# Fitting a minibinder to a surface loop of ribosomal protein eL30

The target, large ribosomal subunit protein eL30 from Methanosarcinales: MALDINKALRNAIKTGKIYMGSNQTLNAVDNAQAKAVVLATNCPKDVRDQLSGKVPIINFSGMGVDLGTVCGKPFAISALTIIEPGESEILSAIRE

The starting design, a 91-residue minibinder: SESPGEEMGRIQAYVLSSDDAEARRIAIRIMRAEPDDPDEGERIALRILIPLVQRLRAQNRDDRERVREAQEDLRILRRRLAEAEAEAAAQ

Computed backbone of the complex, before any changes:
């Protein structure tokens, strides 16, 4: 059965440890805290380039406003950091 | 039951579909922001959105009441026309 990314993200937010936003994501990856990063399609290239090769990237199929909505936030989220997935299957989206 | 993400999406869609252009602009500005502190950003956004939604809902109730009143007036006028036409035909 295919993974429902939206549900997996909400479960990770509820049961795990997540950072929201490009700055928090870059800091968490630089500190080796991130297990994966979720990126919206319109995530700025400079942010995506800084993350490339440092951490597994899960591409969210929507734009930052859609990712913000999934996270229950009234604003856009370009990048989201998975510190701990909790009970979520979100890390299986990496598929390795 | 509905998740917080689904509820927020419906609130944003409600404002964006409204006839109030200023309300739509406010919602778009909130949606486009990417605050450094997401918890603070959410509190600020909700302080703006909650009264905005309340105002839009009050306007909608007022508009529905005006439509209902106009529909009743129309029913009255249609009956008066039918009576006048029947009286004319009897002469």
């Amino acid at each position: 059965m295919a993974l429902d990314i939206n549900k997996a993200l909400r479960n990770a937010i509820k049961t795990g440890k997540i950072y929201m936003g490009s700055n928090q994501t870059l800091n968490a990856v630089d500190n080796a805290q991130a297990k994966a990063v979720v990126l919206a399609t319109n995530c700025p290239k400079d942010v995506r380039d800084q993350l490339s090769g440092k951490v597994p990237i899960i591409n969210f199929s929507g734009m930052g406003v859609d990712l913000g909505t999934v996270c229950g936030k009234p604003f856009a989220i370009s990048a989201l950091t998975i510190i701990e997935p909790g009970e979520s299957e979100i890390l299986s989206a990496i598929r390795e | 039951s509905e998740s917080p993400g689904e509820e927020m999406g419906r609130i944003q869609a409600y404002v964006l579909s409204s006839d109030d252009a200023e309300a739509r602009r406010i919602a778009i500005r909130i949606m486009r922001a990417e605050p450094d502190d997401p918890d603070e950003g959410e509190r600020i956004a909700l302080r703006i959105l909650i009264p905005l939604v309340q105002r839009l809902r009050a306007q909608n109730r007022d508009d529905r009441e005006r439509v209902r009143e106009a529909q009743e007036d129309l029913r009255i006028l249609r009956r008066r026309l039918a009576e006048a036409e029947a009286e004319a035909a009897a002469q």

The site centred on a target loop running from Gly72 to Ser78, with Met20 and Asn23 nearby. The loop offered the nonpolar rings of Pro74 and Phe75, a positive charge at Lys73, and backbone groups available for hydrogen bonds. The binder met it with three helices and the connector between the second and third.

Every structure here was computed, and every statement about binding is an inference from those models, with no measurement behind it. A script made each candidate by editing the best design so far, the incumbent.

## The third helix and its neighbours around target Lys73 and Phe75

The first candidate, E42Y, was predicted to weaken binding. Glu42, on the binder's third helix, had rested against target Lys73 and Pro74 and formed a salt bridge with the lysine. Tyrosine cannot supply that negative charge, a plausible reason why the candidate had no reliable placement on the target.

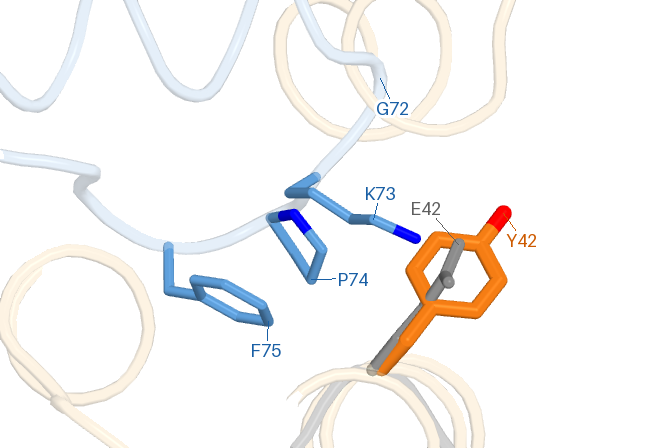
E42Y overlaid on the earlier pose beside target Lys73, Pro74 and Phe75, with the old side chain gray, the new one orange and target residues blue. Here and below, any dashes link polar atoms that lie close in one sampled model; the description keeps to bonds found in a majority of the models.

E42D also weakened predicted binding. Aspartate keeps the charge but is one carbon shorter, and the binding arrangement again became uncertain. Reaching target Lys73 may have required glutamate's length as well as its charge.

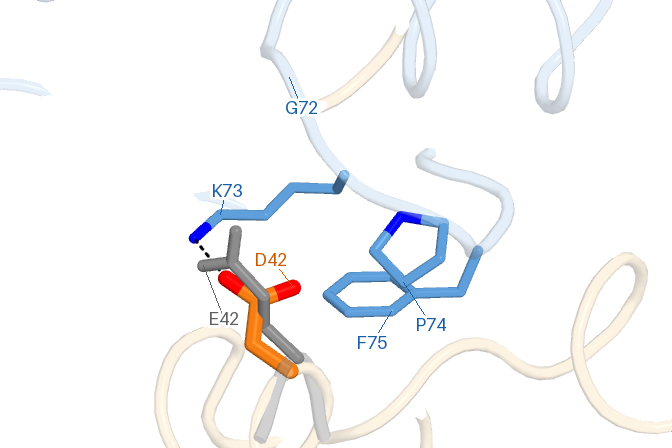
E42D beside target Gly72, Lys73, Pro74 and Phe75.

For G5N/P35I, the prediction was weaker binding. Gly5 in the binder's first helix had grazed target Thr69, Val70 and Gly72, while Pro35 in the connector lay against target Phe75. No dependable complex emerged. Either added bulk at position 5 or the loss of proline's rigidity could have been responsible.

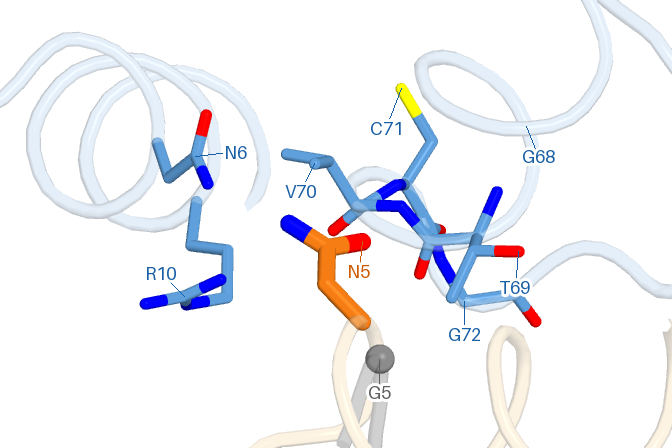
G5N overlaid on the earlier pose, near target Thr69, Val70 and Gly72.

M31Y/P38M was expected to weaken binding. Binder Met31, in the second helix, had shared a backbone hydrogen bond with target Ala76, and Pro38, in the third, had sat against target Met20 and Phe75. Both replacements were larger and may have fitted poorly, but the model was too uncertain to show it.

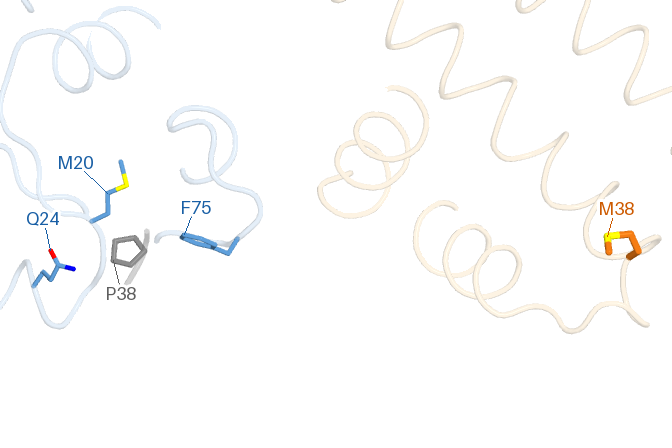
P38M overlaid on the earlier pose, with target Met20, Gln24 and Phe75.

Combining P38I/E42Y lowered the predicted binding strength and left the binder without a convincing position. Isoleucine kept nonpolar chemistry for target Met20 and Phe75, but tyrosine removed the charge partner of target Lys73. Since E42Y had been unfavorable alone, this said little about isoleucine.

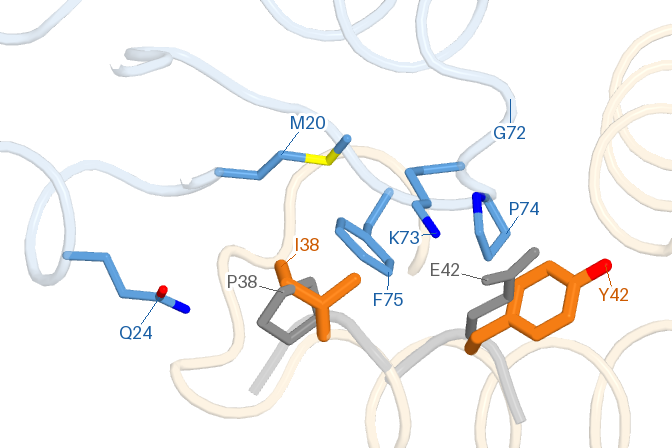
P38I/E42Y with target Met20, Lys73, Pro74 and Phe75.

Q12R/E42L was predicted to weaken binding, so the starting design remained the incumbent. Gln12, on the binder's first helix, had hydrogen-bonded to the backbone of target Pro74. Arginine changed that donor's reach and leucine ruled out the salt bridge, either of which might explain the unresolved complex.

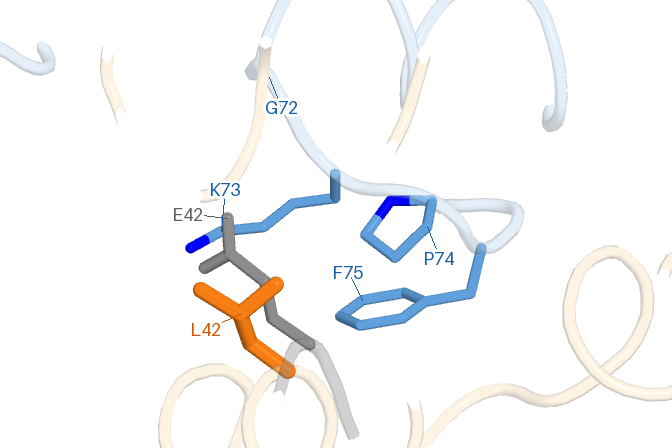
E42L facing the target stretch from Gly72 to Phe75.

P38V was predicted to strengthen binding and became the incumbent. Binder Val38 kept proline's contacts with target Met20 and Phe75 and also reached Lys73. A compact, branched hydrocarbon plausibly suited this patch, since even lysine has a long nonpolar stem beneath its charged tip.

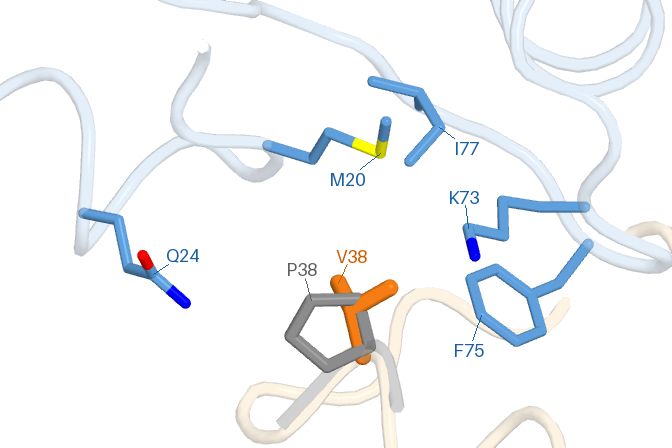
P38V among target Met20, Lys73, Phe75 and Ile77.

With S3T/G41I, modelled binding weakened sharply. Binder Ser3, near the chain's start, had only brushed target Arg10, as Gly41 on the third helix had brushed target Phe75. The candidate could not be placed reliably. Isoleucine may have crowded the phenylalanine ring, although the edits were not tested separately.

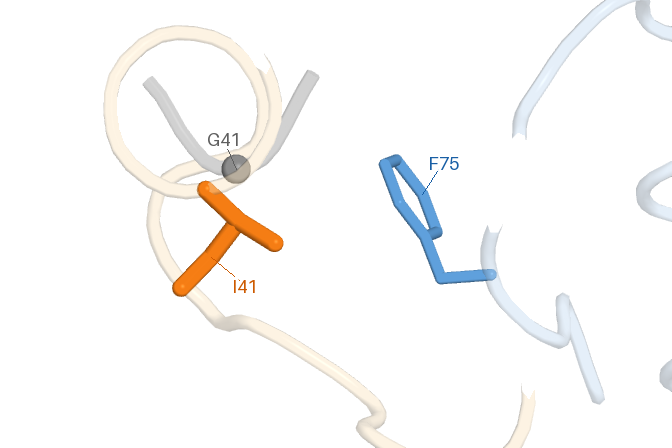
G41I next to target Phe75.

I30S/E42D was predicted to weaken binding greatly. Ile30, on the binder's second helix, had leaned on target Pro74, while Glu42 touched target Phe75 and paired with Lys73. No trustworthy arrangement remained. A small polar serine may have compounded the penalty already seen for aspartate by withdrawing nonpolar cover from the proline.

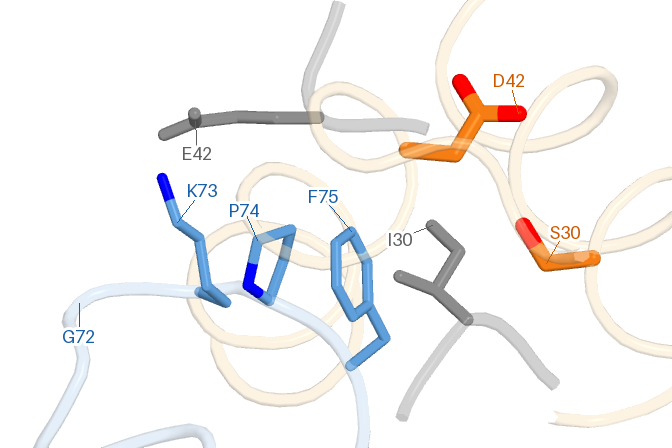
I30S/E42D overlaid on the earlier pose, with target Lys73, Pro74 and Phe75.

## The first helix and the connector along target Gly72 to Ala76

M8S/A33T strengthened predicted binding, and both edits joined Val38 in the incumbent. Met8, on the binder's first helix, had lain against target Gly72 and Pro74, which serine only skimmed. In the connector, Thr33 lost alanine's backbone hydrogen bond to target Ala76 and just grazed Phe75.

Elsewhere, binder Val38 gained contact with target Ile77, and binder Asp36 exchanged its hydrogen bond to target Asn23 for one involving backbone. The losses at the edited positions did not explain the gain, though the interface may have settled more favorably as a whole.

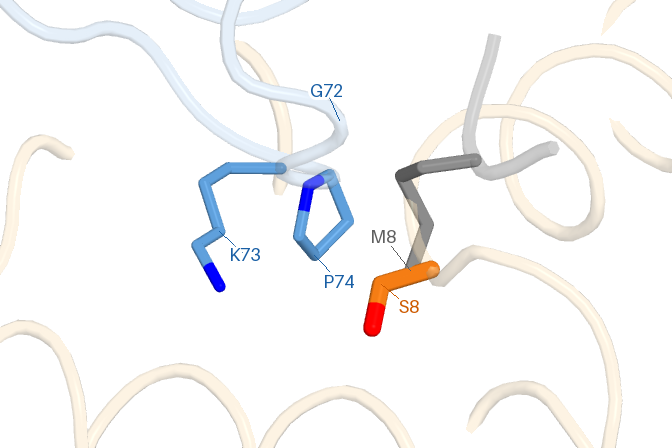
M8S near target Gly72, Lys73 and Pro74, with the old binder overlaid on the new pose.

G9A/V38P left predicted binding essentially unchanged and was not kept. Binder Ala9 made fuller contact with target Gly72 than glycine had. Restoring proline at 38 preserved the contact with target Phe75 but gave up Met20, Lys73 and Ile77. A gain on one helix may have offset a loss on the other.

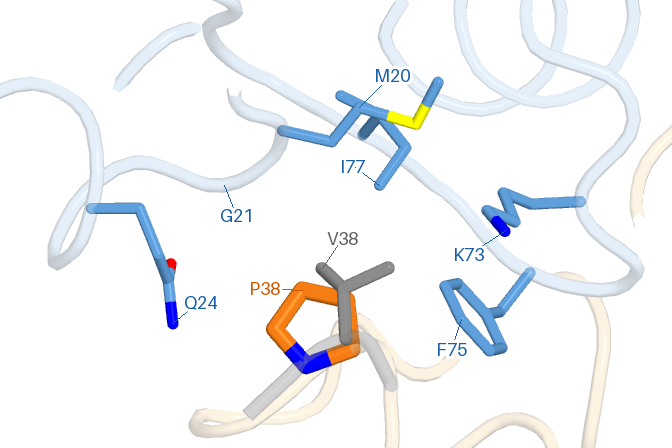
V38P among target Met20, Lys73, Phe75 and Ile77.

Much weaker binding was predicted for Q12Y/G41N. Binder Gln12 had both touched target Pro74 and hydrogen-bonded to its backbone, a geometry that a rigid tyrosine might not reproduce. Asparagine also added bulk where binder Gly41 had approached target Phe75. With no credible complex to inspect, neither edit could be singled out.

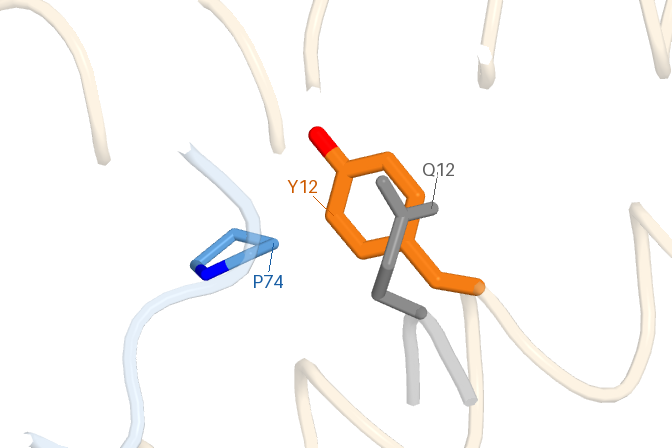
Q12Y beside target Pro74.

E7T/P35V was expected to weaken binding. Binder Thr7 brushed target Gly72, where glutamate had made no lasting contact, and Val35 met target Phe75 as proline had. Backbone hydrogen bonds appeared from binder Met31 to target Pro74 and from binder Thr33 to target Ala76.

Meanwhile, binder Asp36 reverted to its earlier kind of bond with target Asn23, and binder Val38 lost target Ile77. That lost packing may have mattered more than the added hydrogen bonds.

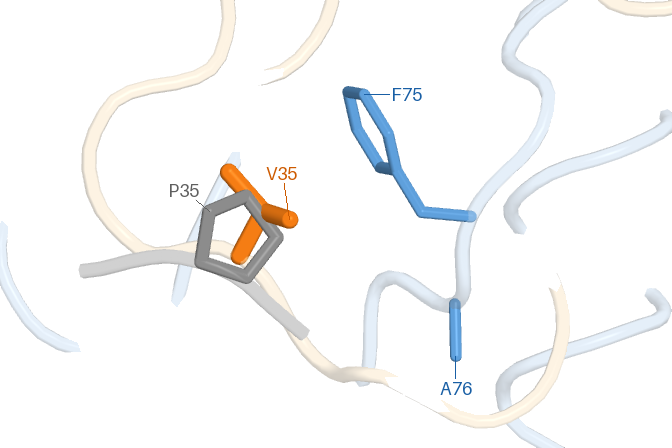
P35V with target Phe75 and Ala76.

## The flanks of target Pro74 and the polar edge at Asn23

M31V made no appreciable difference to predicted binding, and the incumbent kept methionine. Binder Val31 retained the backbone hydrogen bond to target Ala76 and added contact with target Val65. A bond between backbones does not directly use the side chain, which may explain the tolerance.

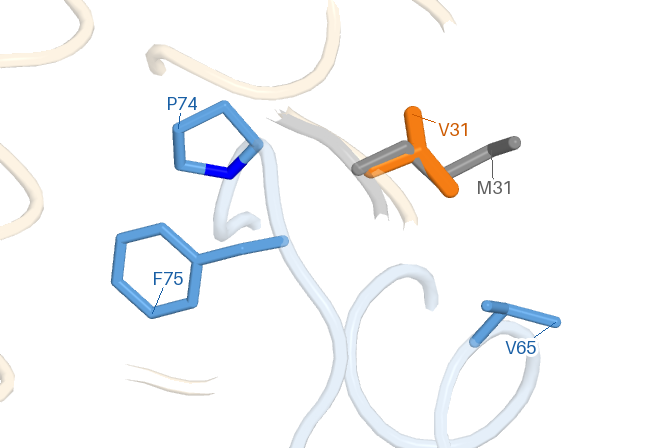
M31V near target Val65, Pro74 and Phe75.

A45W was predicted to weaken binding. Ala45, on the binder's third helix, had lightly touched target Pro74, whereas tryptophan lay against Phe75. Binder Met31 gained a backbone bond to target Pro74, but binder Val38 again lost target Ile77. The large ring may have made its own contact at the expense of the neighbouring fit.

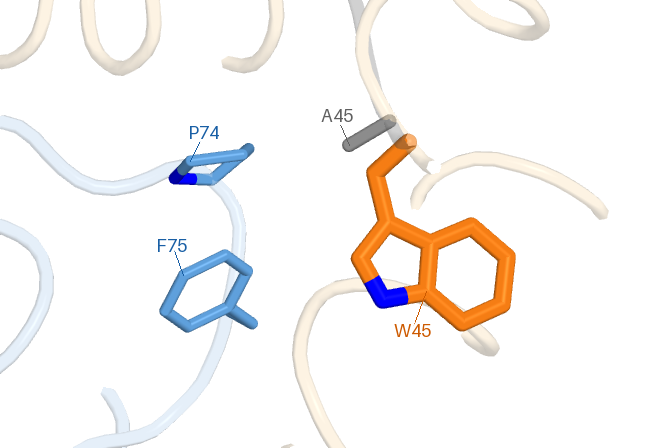
A45W beside target Pro74 and Phe75.

I30R/E34D also reduced the computed binding strength. Binder Ile30 had covered target Pro74, while Glu34 in the connector lay along target Ala76, Ile77 and Ser78, hydrogen-bonding to the serine's side chain and backbone. The binder shifted to a different pose in which neither new residue held a steady contact. Charge at a nonpolar position, a shortened acid, or both could have displaced it.

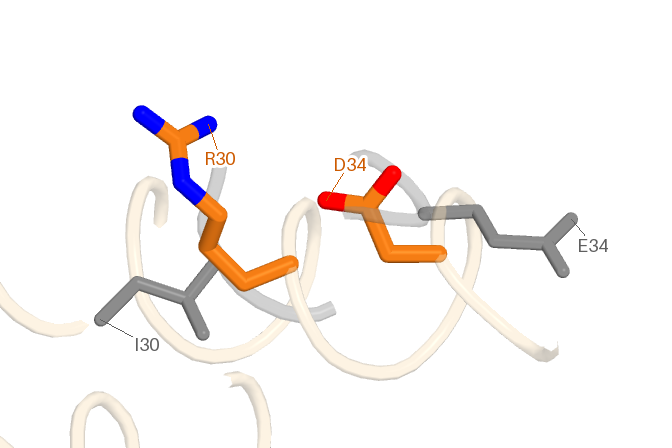
I30R/E34D with the old binder overlaid on the new pose and no target residue near enough to draw.

D36L brought a steep fall in predicted binding. Asp36, in the binder's connector, had made a backbone hydrogen bond with target Asn23, and with leucine no clear docking arrangement survived. A backbone bond alone does not explain such sensitivity. Aspartate may have helped shape the connector or better suited its polar surroundings.

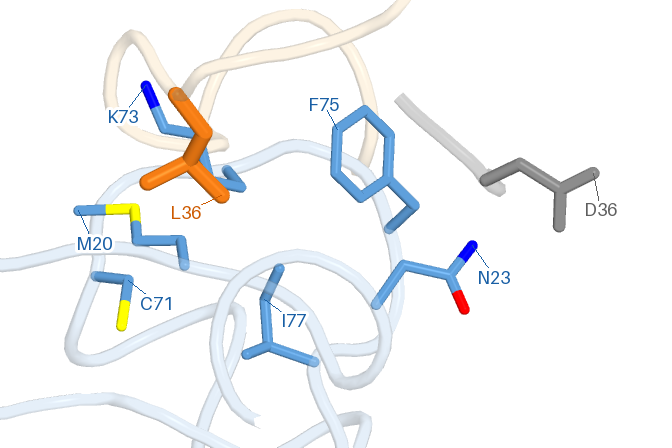
D36L overlaid on the earlier pose, with target Met20, Asn23, Phe75 and Ile77.

I30P was predicted to weaken binding severely, leaving the binder's placement in doubt. It removed the isoleucine that had rested on target Pro74. Proline also lacks the backbone hydrogen that helices rely on, so it may have distorted the second helix just where binder Met31 bonded to target Ala76.

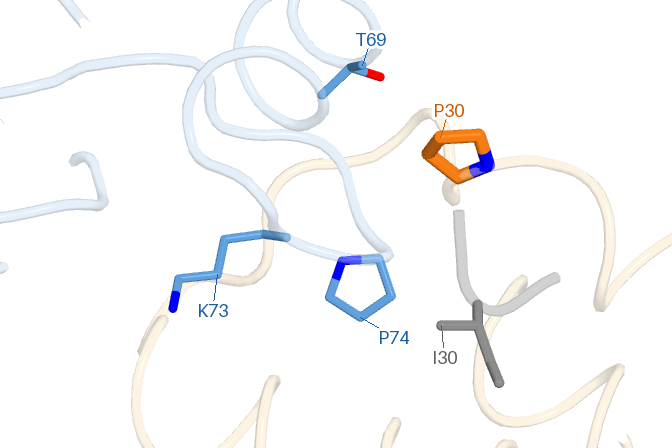
I30P overlaid on the earlier pose, near target Thr69, Lys73 and Pro74.

## The binder's amino-terminal end and target Gly72

S1G/S8Y was predicted to strengthen binding greatly and became the incumbent. Binder position 1 had no persistent target contact before or after. Tyr8 lay against target Gly72, Lys73 and Pro74, which serine had merely skimmed, and binder Pro4 gained contact with Gly72.

A flat aromatic ring suits exposed glycine backbone and the face of a proline. The contacts therefore pointed to tyrosine as the likelier contributor, but no candidate separated it from S1G.

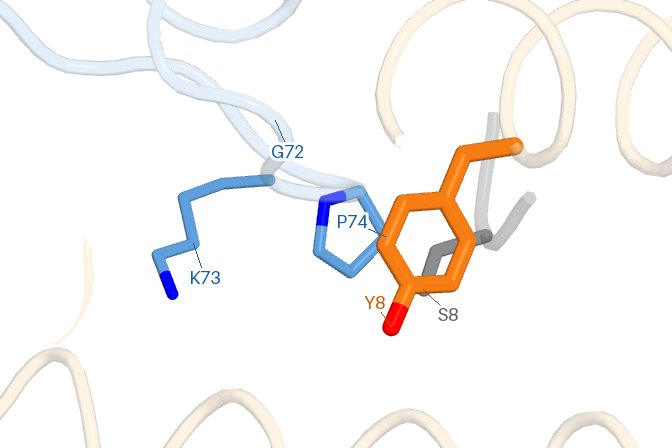
S8Y with target Gly72, Lys73 and Pro74, the old binder overlaid on the new pose.

## The interface as a whole

That last candidate was the best overall. It differed from the start by S1G/M8Y/A33T/P38V, had a confidently modelled interface, and was predicted to bind far more strongly.

Its sequence: GESPGEEYGRIQAYVLSSDDAEARRIAIRIMRTEPDDVDEGERIALRILIPLVQRLRAQNRDDRERVREAQEDLRILRRRLAEAEAEAAAQ

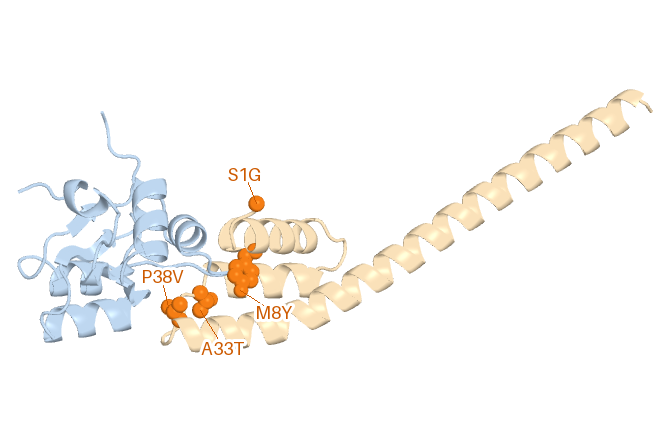
The final complex, with the target pale blue, the binder pale orange and side chains that differ from the start shown as orange spheres.

The predictions favored a binder that surrounded the target's Gly72 to Phe75 stretch with well-fitted nonpolar surface. Binder Ile30 covered target Pro74, binder Pro35 met target Phe75, and a compact valine at 38 reached target Met20, Lys73, Phe75 and Ile77. The best design had an aromatic ring at binder position 8, although bulk there was no simple rule, since an earlier gain had included swapping methionine for serine.

Among polar binder residues, the predictions preferred glutamate at 42 for the salt bridge to target Lys73, and aspartate over leucine at 36 beside target Asn23. Binder Gln12 and Glu34 supplied hydrogen bonds to target Pro74 and Ser78 respectively, with Glu34 also reaching the backbone of target Ser22, though both were edited only in pairs. Binder position 31 held target Ala76 through its backbone and accepted methionine or valine.

The models argued against shortening or neutralizing binder Glu42, placing proline at 30, or putting tryptophan at 45. More tentatively, because the evidence came from paired edits, they disfavored polar residues at 30, replacing the proline at 35, and adding bulk at 41, where glycine left room for the target's Phe75.